Target, L-threonylcarbamoyladenylate synthase from a Saprospirales bacterium (possibly a single domain of it): MLLSESIVKAVEVLNEGGVILHPTDTVWGIGCDPFNEDAVKRVQKLKNRPNEQPFILLVHSLEKLREYVPLIHPRIETLLSLHQRPLTIVYPDAENLAPPLVNENGEVAMRIVKTGPCHSILKTFDKPMLSTSANTHGNPTPTFFGEVTSDIIRGCDFTFPCDKNEKNGREQMPSVIATYNEKTGELEFIRS

Starting design, a 64-residue minibinder: MKELRFLLYTTDEDEAIAEYRSFVRDLRIVLGDFFPDFLERYSVRVEPVQRGDITEYYVVIRER

Here is the predicted structure of the unmutated complex.
């Protein structure tokens, strides 16, 4: 299947309320349309996890991010324009999102994915994609496709094609997770 | 990119320097292994700008 056909298929599945297994700029993810409640519940069930870990919403651009976080401190915009490591920020005062996409404080975890097949999926889908790591709770996070277990694969409606010898996970930089003080733009790193 | 700049929310020099140092730390973290190469291509400075009786401070990132 051509890369372009795989992107179209992934987006068709997302639009139909399905669940995809997809690459990201970090590890493989389980993704769905965040605005489809049944799809979100399917992902939650497939993960078999406590509700304490937030999902991440992936977007293709700062412009798309602003639809849900309209006020971003210029310091953060500068970091978003310059970062090289995958950067997830927990944003305060999210708009146009409802639980479980936001927590009880109105905060949402979001990441801009700028390159690769994941970016192409996000751009074609033109909505945030809910994403989480491709493992059941209590199991190690897969570092490449070959480590994704068969129960995860069977639980997804579409698996994005990959080179079975792909080693990008071993050479990718660790992802960064931070919160920020909206008044100053200062980051507090949860994982750095 | 030739230059990026943003205003620091302070008119106190010591606070501006502290905010600048905090930004450089964040920048190092989000750039990771690319941080040394970034500093070879770009300067990162705090620059004062006099506005009447007050001094404003900017972080300025400029291509060398």
């Amino acid at each position: 299947m051509l890369l372009s056909e795989s992107i179209v298929k992934a987006v068709e599945v997302l639009n139909e309320g399905g669940v995809i297994l997809h690459p990201t700029d970090t590890v493989w993810g389980i993704g769905c349309d965040p605005f489809n409640e049944d799809a979100v519940k399917r992902v939650q069930k497939l993960k078999n996890r406590p509700n304490e870990q937030p999902f991440i919403l992936l977007v293709h651009s700062l412009e798309k991010l602003r639809e849900y976080v309209p006020l971003i401190h210029p310091r953060i915009e500068t970091l978003l324009s310059l970062h090289q490591r995958p950067l997830t920020i927990v944003y305060p005062d999210a708009e146009n999102l409802a639980p479980p996409l936001v927590n009880e404080n109105g905060e949402v975890a979001m990441r801009i994915v700028k390159t690769g097949p994941c970016h192409s999926i996000l751009k074609t889908f033109d909505k945030p994609m809910l994403s989480t790591s491709a493992n059941t709770h209590g199991n190690p996070t897969p570092t490449f496709f070959g480590e994704v277990t068969s129960d995860i694969i069977r639980g997804c409606d579409f698996t994005f094609p990959c080179d079975k010898n792909e080693k990008n996970g071993r050479e990718q930089m660790p992802s960064v997770i931070a919160t920020y003080n909206e008044k100053t733009g200062e980051l507090e790193f949860i994982r750095s | 990119m030739k230059e990026l700049r943003f205003l620091l929310y302070t008119t106190d020099e010591d606070e501006a320097i502290a905010e600048y140092r905090s930004f450089v730390r964040d920048l190092r973290i989000v750039l990771g292994d690319f941080f040394p190469d970034f500093l070879e291509r770009y300067s990162v400075r705090v620059e004062p700008v006099q506005r009447g009786d007050i001094t404003e401070y900017y972080v300025v990132i400029r291509e060398r």

The site on the target comprised a helical stretch (Pro74, Arg75, Thr78, Leu79, Ser81, Leu82), a loop running from His83 to Arg85, and strand residues including Leu87, Val176, Glu186, Leu187 and Phe189. The binder lay against it mainly through its first helix, with help from its first strand and second helix. All structures and effects on binding described here were computed, with outcomes reflecting how a structure prediction model judged the interface, and nothing was measured. Each round mutated the best design so far, called the reference, and was compared with it.

Round one, E19R, was predicted to be helpful and became the reference. On the binder's first helix, Glu19 had only grazed the target's Arg75, and Arg19 similarly grazed the target's Glu186. A positive charge may suit that acidic neighbor, but no salt bridge appeared, so the contacts explained little.

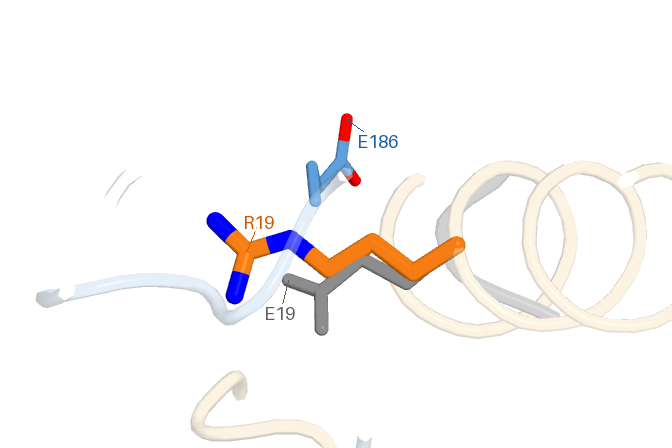
E19R near the target's Glu186, with the old side chain gray, the new one orange and target residues blue, as in all the close-ups. Here and below, any dashes link polar atoms that lie close in one sampled model; some don't hold up in repeat predictions, and the text doesn't count them.

Round two combined F6H and F23Q, a pair predicted to be very harmful. The binder's Phe6, on the first strand, had rested on the target's Pro74, Arg75 and Thr78, while Phe23, on the first helix, had covered Arg75, Thr78 and Leu79. His6 held no consistent contact, and Gln23 reached only Arg75, albeit with a hydrogen bond. New hydrogen bonds elsewhere apparently could not replace the nonpolar surface these rings had buried.

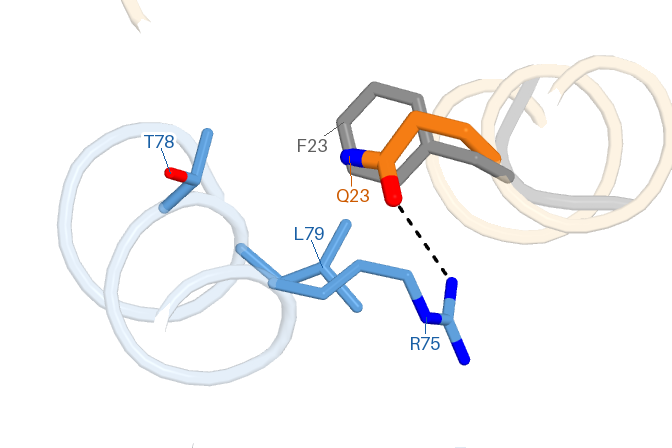
F23Q with the target's Arg75, Thr78 and Leu79.

For L4I with I29K, in round three, the prediction was also one of severe harm. On the binder's first strand, Ile4 met the target's Thr78 where Leu4 had met Leu82. On the first helix, Lys29 retained Ile29's backbone hydrogen bond to the target's Arg85 and its contact with Phe189, but traded Val176 for Ser192. A charged side chain may be unwelcome on this nonpolar patch beside an arginine, though the two mutations were not separated.

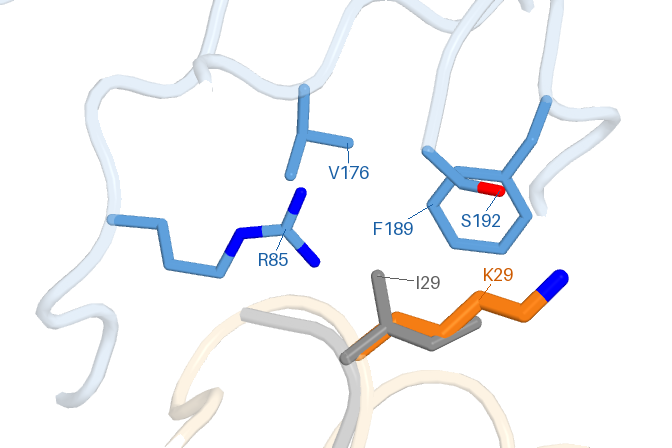
I29K with the target's Arg85, Val176, Phe189 and Ser192.

Round four brought F6D and G32W, together predicted to be harmful. The binder's Asp6 merely brushed the target's Arg75, giving up the ring's packing against Pro74, Arg75 and Thr78. In a binder loop, Trp32 lay against the target's Arg85 and Met173, where glycine had hardly made contact. Any benefit from that added surface was seemingly outweighed.

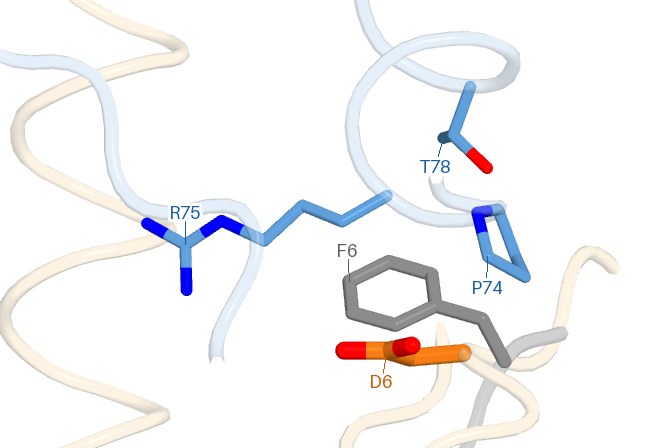
F6D with the target's Pro74, Arg75 and Thr78.

I29T and F34L followed in round five and were predicted to do serious harm. The binder's Thr29 kept the backbone bond to Arg85 and the contact with Phe189 but no longer reached the target's Val176. On the second helix, Leu34 touched the target's Gln84 just as Phe34 had. Both side chains had shrunk, so thinner hydrophobic packing was a plausible cause.

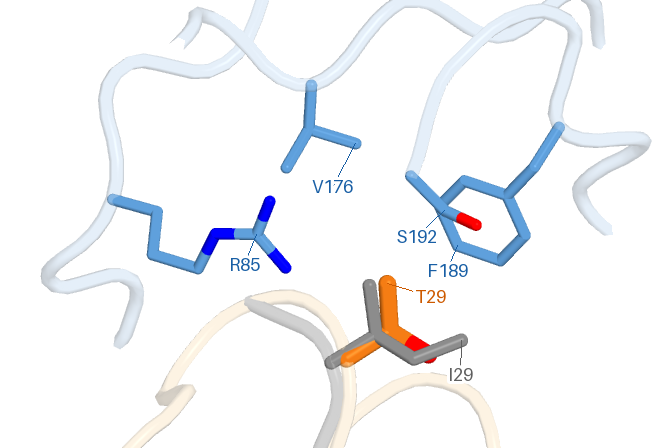
I29T with the target's Arg85, Val176, Phe189 and Ser192.

On its own, S22E was predicted to be harmful in round six. Ser22, on the binder's first helix, had hydrogen-bonded to the target's Arg75 through both side chain and backbone, whereas Glu22 scarcely touched it. An acid near an arginine looks attractive on paper, but the short serine probably had the better geometry.

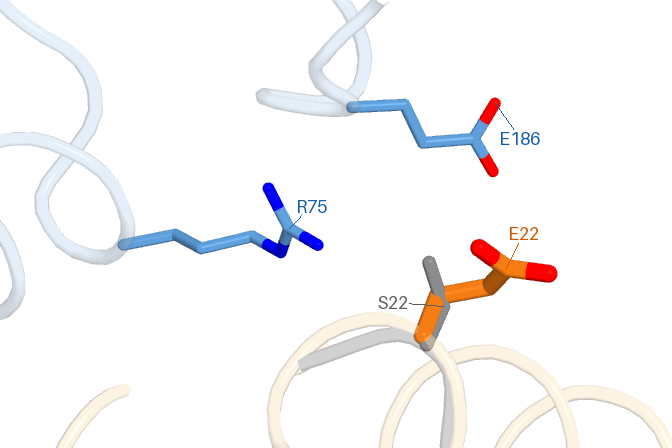
S22E with the target's Arg75 and Glu186.

Round seven paired F23V with V30A, and the predicted harm was large. The binder's Phe23 had covered the target's Arg75, Thr78 and Leu79. Its Val30 had nestled against the target's His83 and Leu87 while making backbone-to-backbone hydrogen bonds with Gln84 and Arg85. With both trimmed, the binder could not be placed reliably, perhaps because its helix had lost too much nonpolar bulk.

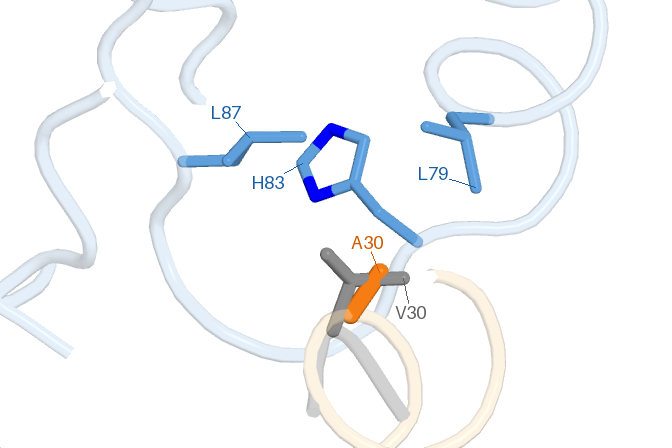
V30A with the target's Leu79, His83 and Leu87.

L4F plus I29L, in round eight, was predicted to be harmless but no improvement, so the reference stayed. The binder's Phe4 extended leucine's contact with the target's Leu82 to Thr78 and Ser81. Leu29 preserved all of isoleucine's contacts and added Ser192. Both swaps conserved hydrophobic character, which may explain the tolerance, but touching more residues earned nothing.

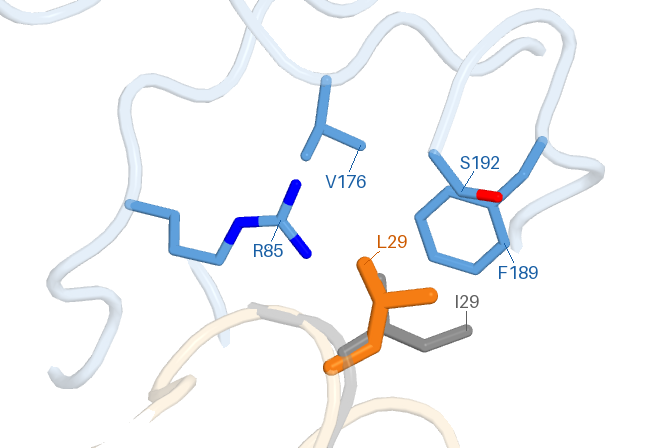
I29L with the target's Arg85, Val176, Phe189 and Ser192.

In round nine, M1G and Y9D were jointly predicted to be helpful, and both entered the reference. At the binder's N-terminus, Gly1 gave up methionine's contact with the target's Leu82. In the loop after the first strand, Asp9 hydrogen-bonded to the target's His73, against which Tyr9 had only leaned. A carboxylate is a good partner for histidine, although the glycine may have contributed too.

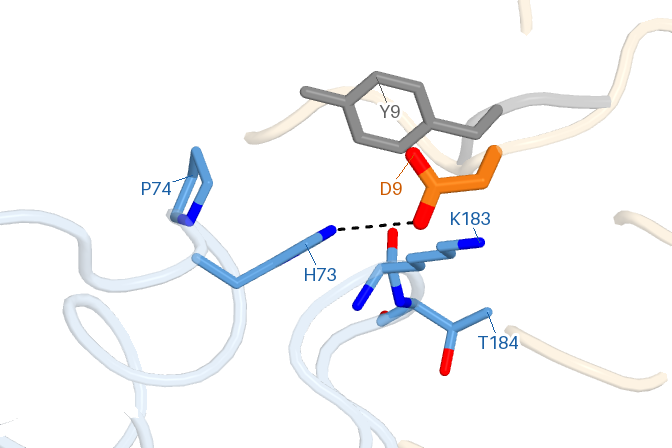
Y9D with the target's His73, Pro74, Lys183 and Thr184.

Round ten tried R19P with D26N, predicted to be highly harmful. The binder's Arg19 had only skimmed the target's Thr184 and Glu186, but Asp26 had formed a salt bridge with Arg75 amid Leu79, Leu187 and Phe189. The variant had no trustworthy placement on the target. Asparagine lacks the charge for that bridge and proline tends to disrupt helices, so either could have been responsible.

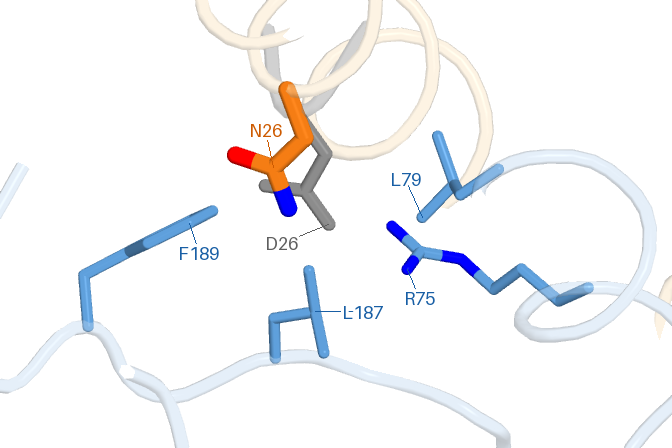
D26N, with the variant laid onto the earlier design's pose, beside the target's Arg75, Leu79, Leu187 and Phe189.

The lone mutation of round eleven, L4N, was predicted to be harmless, with no gain, and was not kept. The binder's Asn4 exchanged leucine's packing on the target's Leu82 for a hydrogen bond to Thr78. This spot evidently accepted either kind of interaction.

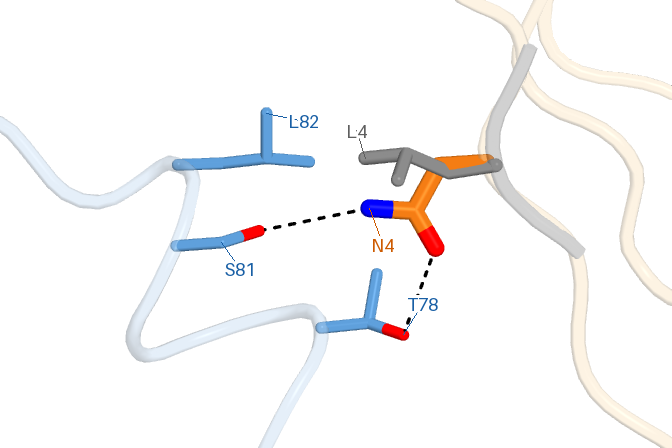
L4N with the target's Thr78, Ser81 and Leu82.

V30L was predicted to be neutral in round twelve, leaving the reference unchanged. The binder's Leu30 kept valine's contacts and backbone bonds and also reached the target's Leu79 and Val176. Meanwhile the binder's Asp26 lost Leu79 and its Ile29 lost Val176, so the larger side chain seemed simply to take over its neighbors' contacts.

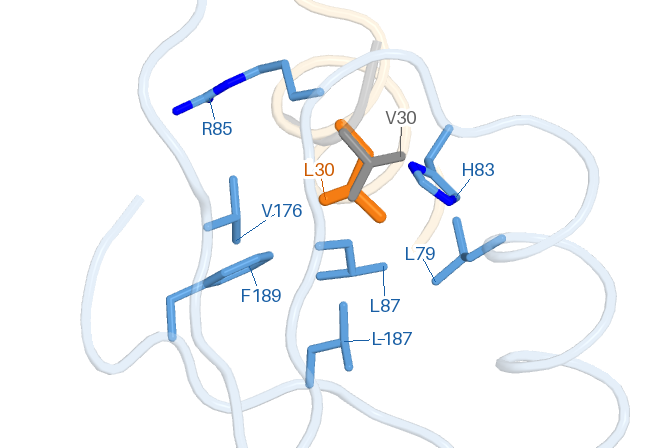
V30L with the target's Leu79, His83, Arg85, Leu87, Val176, Leu187 and Phe189.

Round thirteen's F6Y and I29F were predicted to be strongly harmful. The binder's Tyr6 touched the same target residues as Phe6, and Phe29 kept isoleucine's contacts while adding packing on Arg85 and Ser192. The hydrogen bond from the binder's Asp9 to the target's His73 disappeared, possibly because the bulkier groups shifted the fit. The contacts otherwise did not account for so large a drop.

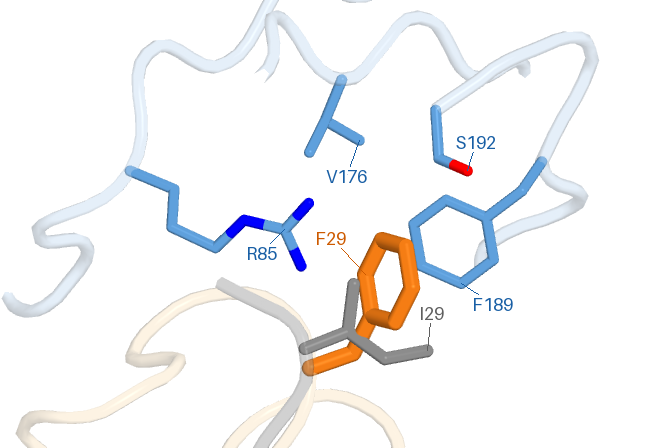
I29F with the target's Arg85, Val176, Phe189 and Ser192.

L4W together with D26E, in round fourteen, was predicted to be helpful and gave a new reference. The binder's Trp4 kept the contact with the target's Leu82, spread onto Thr78 and hydrogen-bonded to Ser81. Glu26 preserved aspartate's salt bridge and packing, and its longer side chain also met the target's Glu186 and hydrogen-bonded to the backbone of Leu187. The binder's Arg19 gained a backbone hydrogen bond with Arg75 and settled against Thr184. Both mutations added polar bonds without sacrificing packing, a likely source of the shared benefit.

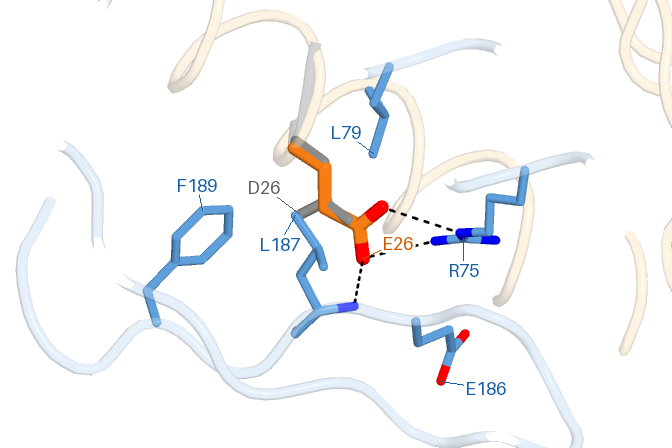
D26E with the target's Arg75, Leu79, Glu186, Leu187 and Phe189.

Round fifteen made W4A and F6M, a combination predicted to be very harmful. The binder's Ala4 had no lasting target contact, and Met6 held Arg75 and Thr78 but lost Pro74. The binder's Asp9 also let go of His73, and its Leu27 of Leu79. Removing both rings probably loosened the strand's hold on the target helix.

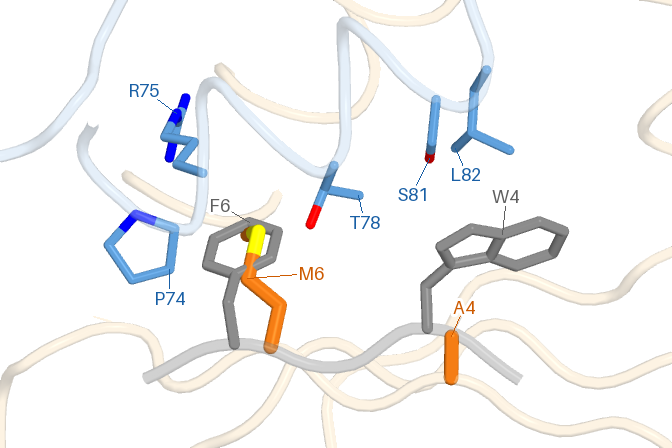
F6M and W4A with the target's Pro74, Arg75, Thr78, Ser81 and Leu82.

The best design overall was the one from round fourteen, carrying M1G, L4W, Y9D, E19R and D26E. It was predicted to be far better than the start, with a confidently modelled interface.

Final sequence: GKEWRFLLDTTDEDEAIARYRSFVRELRIVLGDFFPDFLERYSVRVEPVQRGDITEYYVVIRER

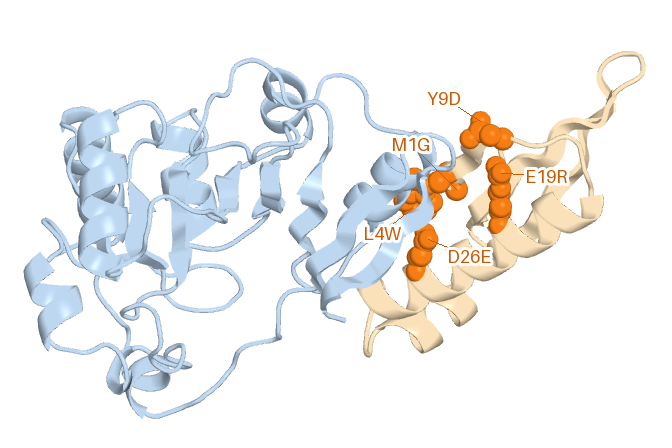
The final complex, with the target pale blue, the binder pale orange and side chains that differ from the start as orange spheres.

For this target, the predictions favored a nonpolar face bordered by well-placed polar groups, though paired mutations left many individual roles inferred. The binder's Phe6 and Phe23 covered the target helix around Arg75 and Thr78, with Leu27 and Phe38 against Leu82. Medium aliphatic side chains suited position 29 (Ile or Leu), facing Val176 and Phe189, and position 30 (Val or Leu), whose backbone paired with the Gln84–Arg85 loop. The target's Arg75 was best served by a small Ser22 and an acid at binder position 26, glutamate in the best design. Arg19 near the target's Glu186 and Asp9 beside His73 completed the rim. Binder position 4 was permissive, with tryptophan offering both packing and a hydrogen bond.

The predictions argued against glutamate at binder position 22 and, with less certainty about individual blame, against replacing Phe6 or Phe23, shrinking Val30 or Phe34, putting a charged, polar or aromatic residue at 29, neutralizing 26, or placing proline in the first helix.